A helical phenylalanine, with a leucine and an isoleucine for neighbors, marks the site this nanobody addresses on a plasmid stabilization system protein from the Patescibacteria group.

Target sequence: MQHFLSKQFEKSFSKLSRGVKSKAIGQLTIFVVDHMDVRLNNHSLAGKWSNYRSINITGNIRAIYIEVNENTARFVDIGSHPKLYG

Starting nanobody: QVQLVESGGGLVQAGDSLTLSCAASGRTSSIETMGWFRQHPGKEREFVASITWDGGDIYYADSVKGRFTISRDDVKNMVYLQMNSLKPEDTAVYYCAAAGFERDDGYVRLKLYWGQGTQVTVSS

Co-folded model of the target and the binder:
């Protein structure tokens, strides 16, 4: 699946610690190879984030994306669960 | 762009060790991470190990943790995979990979570069 990073994602990513950035790059690499890999815990979201999907970065950090078509994902933000919903 | 050349694959016995090497050339300044994936016959590529270029953070798949060691030589733009205590289930084509952020038409994405792969066969 092709993907793009939004400006909000880039801004949020830039504020992450070096270790979390490294894990995010690792998970994005897996996503590019197979976006449904079980290590991603890729799942749909509800409520405020309906039509969006989540992948895990760490136990507490998520990356949120929307499928702009069948083959393209736009990552819209990255952060902890409370920050993404707040 | 980035060119990746693997070496060091071959046929070994269970319990043996083997070292894979990957040389990166071209526009290597854009590399954020290098690593190794493997593909078992009839299966998708799976993650093995990676190392971030800047911070030296290292990650392993659970199936290889404690047996495989990834390392780098940033002067030579080389990445190594030391594989110890090899098992028949480690038999696969091993691919060197590099990842870097690329700006394309105003958008940023993580771009992957792949080597041609090197066969590792572990007989029992």
């Amino acid at each position: 699946m092709q993907h793009f990073l939004s400006k909000q994602f880039e801004k949020s990513f830039s504020k992450l610690s070096r270790g979390v950035k490294s894990k995010a790059i690792g998970q994005l690499t897996i996503f590019v190879v197979d976006h449904m890999d079980v290590r991603l815990n890729n799942h749909s979201l509800a409520g405020k984030w309906s039509n969006y999907r989540s992948i895990n970065i760490t136990g507490n950090i998520r990356a949120i994306y929307i499928e702009v078509n069948e083959n393209t994902a736009r990552f819209v933000d990255i952060g902890s669960h409370p920050k993404l919903y707040g | 762009q980035v060119q990746l050349v693997e070496s060091g694959g071959g046929l070994v016995q269970a319990g043996d060790s083997l070292t894979l090497s990957c040389a990166a050339s071209g526009r290597t300044s854009s590399i954020e991470t290098m690593g190794w994936f493997r593909q078992h016959p009839g299966k998708e590529r799976e993650f093995v190990a990676s190392i971030t270029w800047d911070g030296g953070d290292i990650y392993y798949a659970d199936s290889v943790k404690g047996r495989f060691t990834i390392s780098r030589d940033d002067v030579k733009n080389m990445v190594y995979l030391q594989m110890n205590s090899l098992k028949p289930e480690d038999t696969a084509v091993y691919y060197c990979a590099a990842a870097g952020f690329e700006r394309d038409d105003g958008y940023v994405r993580l771009k992957l570069y792949w080597g041609q792969g090197t066969q590792v066969t572990v007989s029992s």

All structures and changes in binding here are computed, not measured. Numbering is sequential along each chain, with no antibody scheme, and every mutation is in the binder.

## Trial 1: Y59W/F101D

Tyr59 in CDR2 rests on target Ser22 and Lys23, and Phe101 in CDR3 on target Leu5, Phe13 and Ile25. The variant is predicted to bind far more loosely, so the starting design remains the parent sequence. No reliable pose emerges. Putting a charge against a hydrophobic patch is a likely cause, though the tryptophan may contribute.

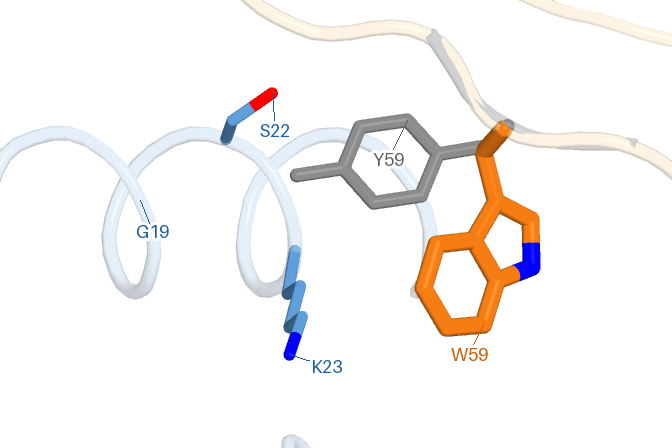
Y59W laid onto the parent's pose, with the old side chain gray, the new one orange, and target Gly19, Ser22 and Lys23 blue. Here and below, any dashes link polar atoms that lie close in one sampled model; the description keeps to bonds found in a majority of the models.

## Trial 2: D54E/G55I

In CDR2, Asp54 has no steady contact and Gly55 only grazes target Arg18. Together, the mutations strongly favor predicted binding and are carried forward. Glu54 forms a salt bridge with target Arg18, while Ile55 lies against that arginine and target Ser22. Longer reach and added packing could both help.

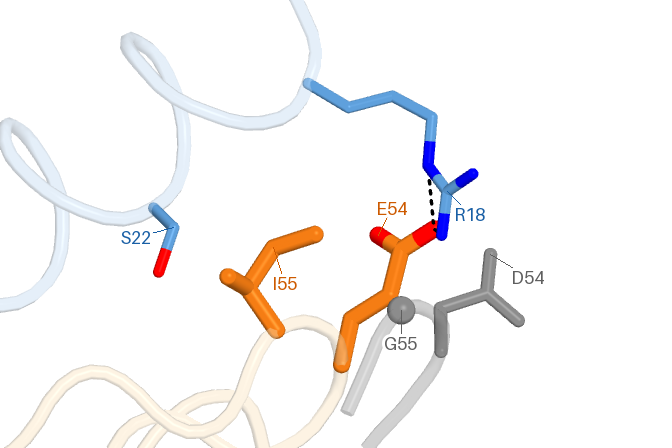
D54E/G55I beside target Arg18 and Ser22.

## Trial 3: I55E/L112V

Ile55 covers target Arg18 and Ser22, and Leu112 in CDR3 meets target Val32. The variant's modelled grip is looser, and the parent sequence stands. Val112 keeps its contact. Glu55 pairs with target Arg18, but binder Glu54 loses that salt bridge, and binder Thr33 and Thr52 lose hydrogen bonds. The neighboring acids may compete for the arginine.

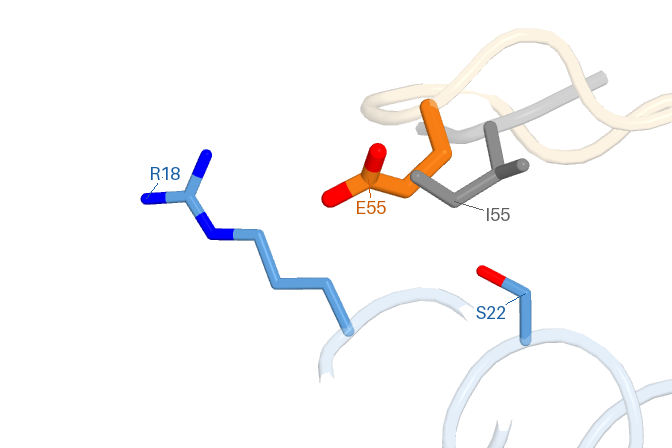
I55E beside target Arg18 and Ser22.

## Trial 4: T33A/G100A

Thr33 in CDR1 hydrogen-bonds to target Thr29, while Gly100 in CDR3 has no steady partner. These mutations favor predicted binding and join the parent sequence. Ala33 just brushes target Ile25 and Thr29, Ala100 still makes no steady contact, and binder Leu112 now reaches target Thr29. The smaller residue may let the surfaces settle, or replacing glycine may stiffen CDR3.

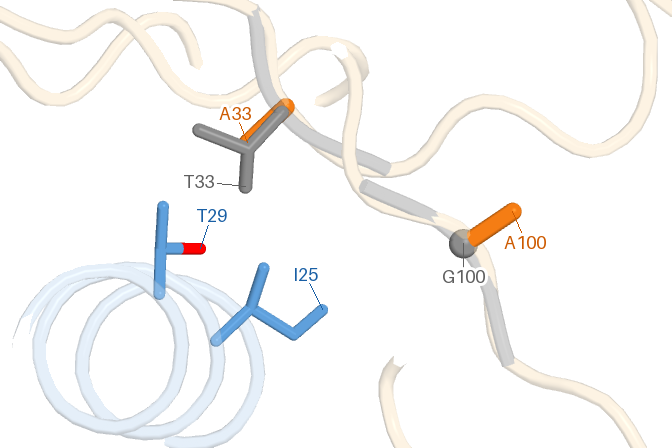
T33A/G100A with target Ile25 and Thr29.

## Trial 5: Y107G

Tyr107 in CDR3 lies against target Phe4. The variant is predicted to be on par with the parent sequence and is not kept. Gly107 hardly reaches the target's ring, but binder Arg109 now contacts it, perhaps compensating.

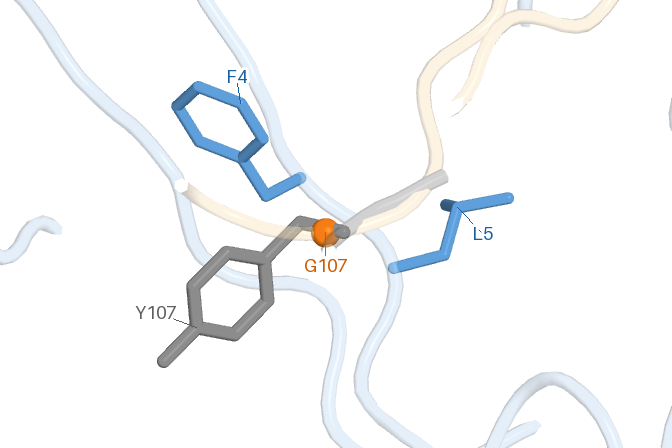
Y107G beside target Phe4 and Leu5.

## Trial 6: F101V/G106E

Phe101 occupies the target's hydrophobic patch, and Gly106 in CDR3 skims target Lys7. The pair strongly disfavors computed binding and is dropped. The complex has no dependable pose. Valine may be too short for the patch, but its effect is not isolated.

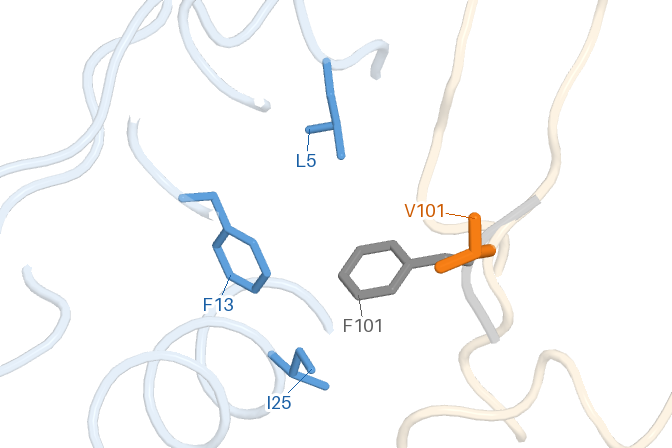
F101V with target Leu5, Phe13 and Ile25.

## Trial 7: V108I/L112M

Val108 in CDR3 pairs its backbone with target Leu5 and touches both that leucine and target Glu10. Leu112 contacts target Thr29 and Val32. The predicted grip is looser, so neither mutation stays. Ile108 keeps the backbone hydrogen bond but loses packing against target Leu5, while Met112 keeps the same partners. A poorer fit at either position is plausible.

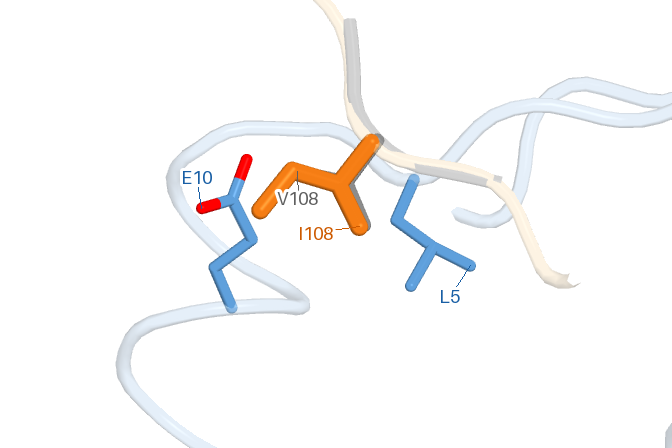
V108I beside target Leu5 and Glu10.

## Trial 8: A99L

Ala99 in CDR3 lightly touches target Thr29. Leucine here disfavors predicted binding and is not kept. It reaches target Leu28, Thr29 and Val32, but binder Phe101 loses target Ile25, and contacts around target His3 rearrange. The extra bulk seems to gain packing at its neighbors' expense.

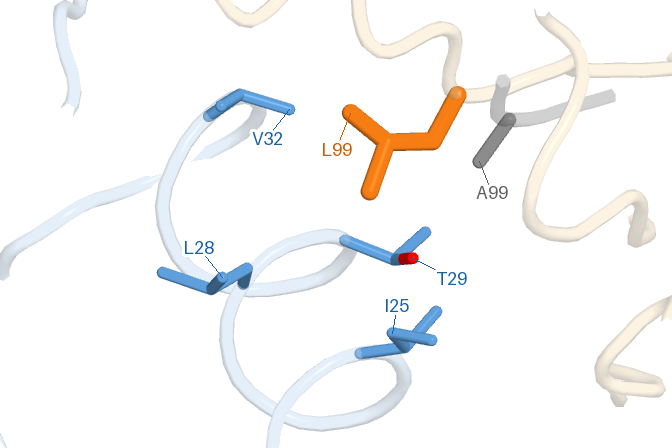
A99L among target Ile25, Leu28, Thr29 and Val32.

## Trial 9: E32F/F101L

Glu32 in CDR1 leans on target Ile25, part of the patch under binder Phe101. The variant is expected to bind far more loosely than the parent sequence, which stands. It cannot be placed with confidence. Leucine may replace a flat ring poorly, or the new Phe32 may crowd the site.

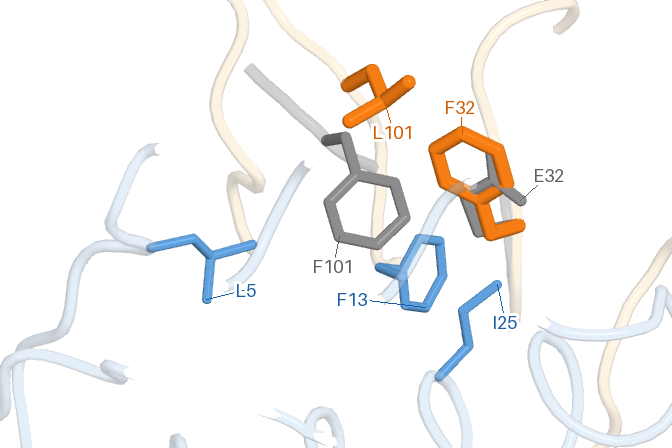
E32F/F101L laid onto the parent's pose, with target Leu5, Phe13 and Ile25.

## Trial 10: E54D/D57E

Glu54 pairs with target Arg18, while Asp57, also in CDR2, hydrogen-bonds to target Ser22 and pairs with target Lys23. Together, the swaps strongly disfavor predicted binding and are discarded. The salt bridges survive, but Glu57 lacks the hydrogen bond and binder Tyr59 leaves target Gly26. Since charge is unchanged, side-chain length probably matters at one or both positions.

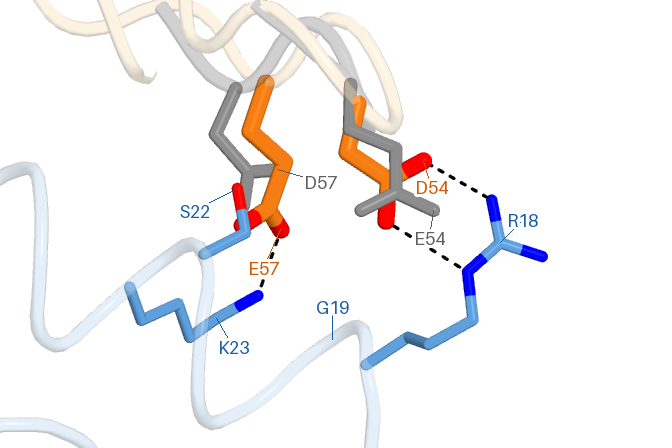
E54D/D57E with target Arg18, Ser22 and Lys23.

## Trial 11: I55T

Ile55 sits against target Arg18 and Ser22. The variant's computed grip is far looser, so isoleucine stays. Thr55 touches only the arginine, and binder Asp57 loses its salt bridge to target Lys23. A larger nonpolar side chain seems to seat this loop in a way that glycine, glutamate and threonine do not.

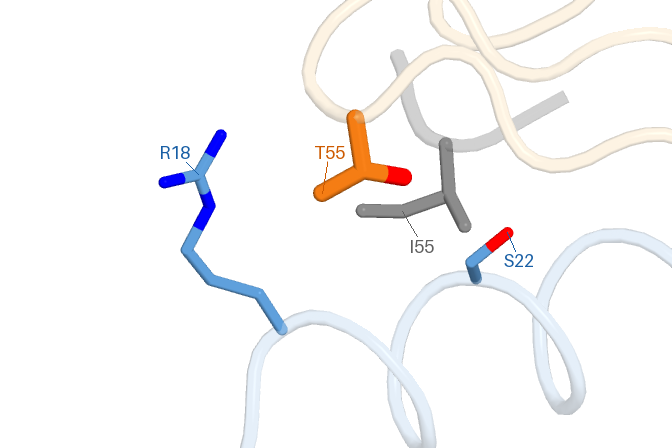
I55T beside target Arg18 and Ser22.

## Trial 12: F101Y/L112F

Phe101 meets target Leu5, Phe13 and Ile25, and Leu112 meets target Thr29 and Val32. These mutations strongly disfavor modelled binding and are dropped. With no trustworthy pose, the cause is uncertain: a buried hydroxyl at 101 and excess bulk at 112 are both candidates.

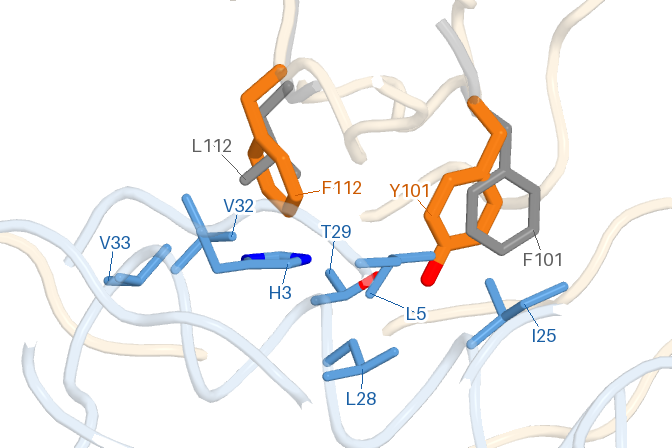
F101Y/L112F with target Leu5, Ile25, Thr29 and Val32.

## Trial 13: F101V/G106L

Phe101 covers the target's hydrophobic patch, and Gly106 grazes target Lys7. Predicted binding is far looser, and the parent sequence is unchanged. Again no pose is reliable. The valine shared with trial 6 is the natural suspect, although both variants also give up a flexible glycine.

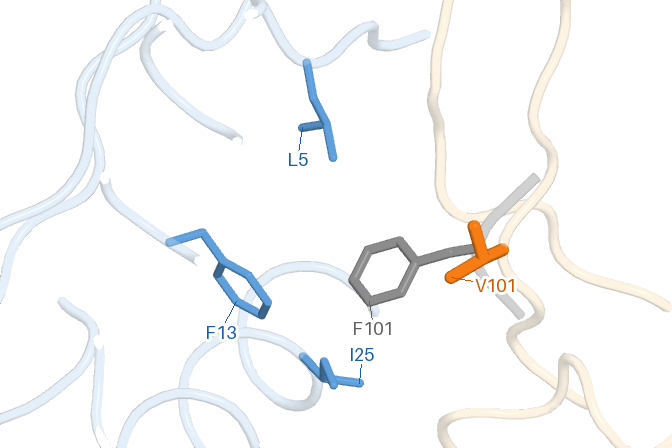
F101V with target Leu5, Phe13 and Ile25.

## Trial 14: R109Y

Arg109 in CDR3 rests against target His3. Taken on its own, R109Y favors predicted binding and is carried forward. Tyr109 keeps the same partner, while binder Val108 loses packing against target Leu5, so the contacts do not explain the gain. A neutral ring may simply suit the histidine better.

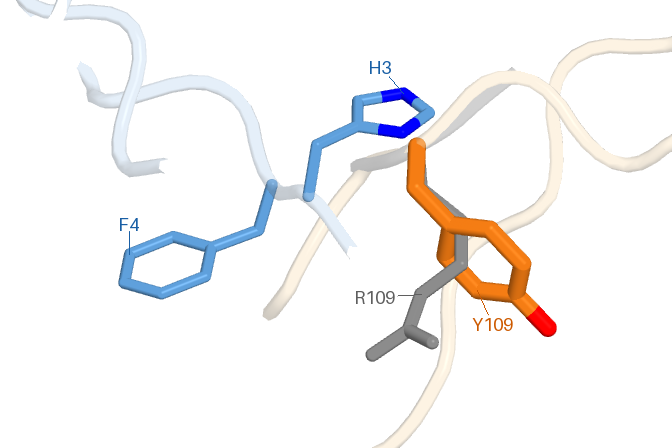
R109Y beside target His3 and Phe4.

## Trial 15: F101N

Phe101 still contacts target Leu5, Phe13 and Ile25. The variant's predicted grip is far looser, and phenylalanine stays. No convincing pose is found. This mutation isolates position 101, and suggests that a small polar amide cannot replace the ring against a nonpolar surface.

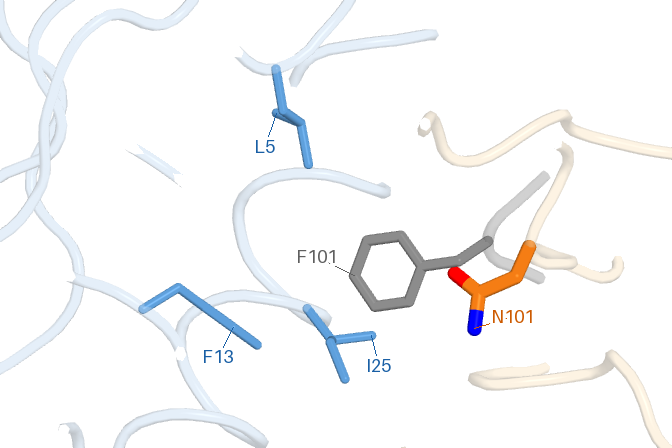
F101N with target Leu5, Phe13 and Ile25.

## Trial 16: Y59Q/Y109T

Tyr59 lies over target Gly26, and Tyr109 against target His3. The pair has a roughly neutral influence on predicted binding and is not adopted. Gln59 hydrogen-bonds to target Gln27, and Thr109 to target His3, including its backbone. Polar contacts may offset the lost ring packing, or the two mutations may cancel each other.

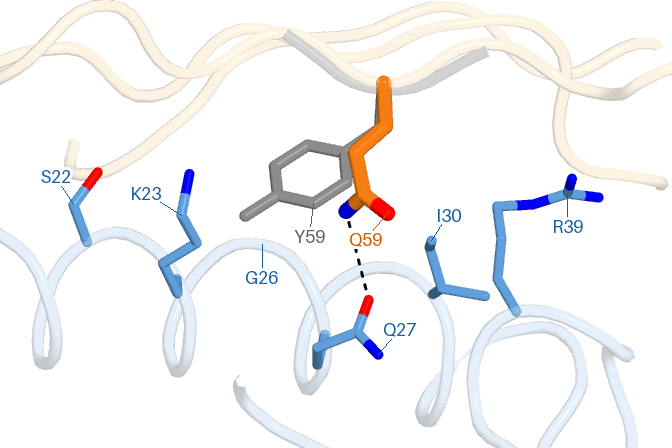
Y59Q with target Lys23, Gly26, Gln27 and Ile30.

## What the target wants

The best design is that of trial 14, T33A/D54E/G55I/G100A/R109Y, predicted to bind far better than the start.

Final sequence: QVQLVESGGGLVQAGDSLTLSCAASGRTSSIEAMGWFRQHPGKEREFVASITWEIGDIYYADSVKGRFTISRDDVKNMVYLQMNSLKPEDTAVYYCAAAAFERDDGYVYLKLYWGQGTQVTVSS

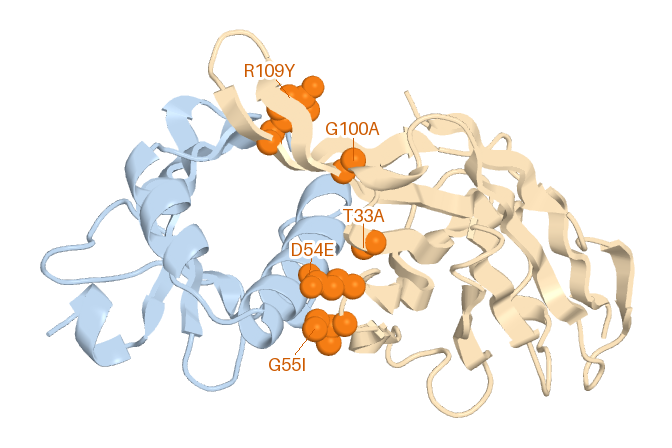
The final complex, with the target pale blue, the binder pale orange and the mutated side chains as orange spheres.

The predictions favor phenylalanine at binder position 101, against target Leu5, Phe13 and Ile25. Every variant that replaces it fares far worse, though only asparagine is tested alone. In CDR2 they favor Glu54 reaching target Arg18, nonpolar Ile55 over target Arg18 and Ser22, and the short Asp57 engaging target Ser22 and Lys23.

In the model, the backbones of binder Val108 and Leu110 hold the target strand at Leu5 and His3, while binder Phe37, Leu112 and Trp114 cover the target helix around Val32 and Val33. Tyrosine is preferred to arginine at binder position 109, and alanines at 33 and 100 are favored as a pair. Binder position 107 appears tolerant, as does 59 in one pairing.

The predictions argue against bulk at binder position 99, polar residues at 55 or 101, and exchanging the acids at 54 and 57. They also favor keeping Leu112, though its replacements are never tested alone.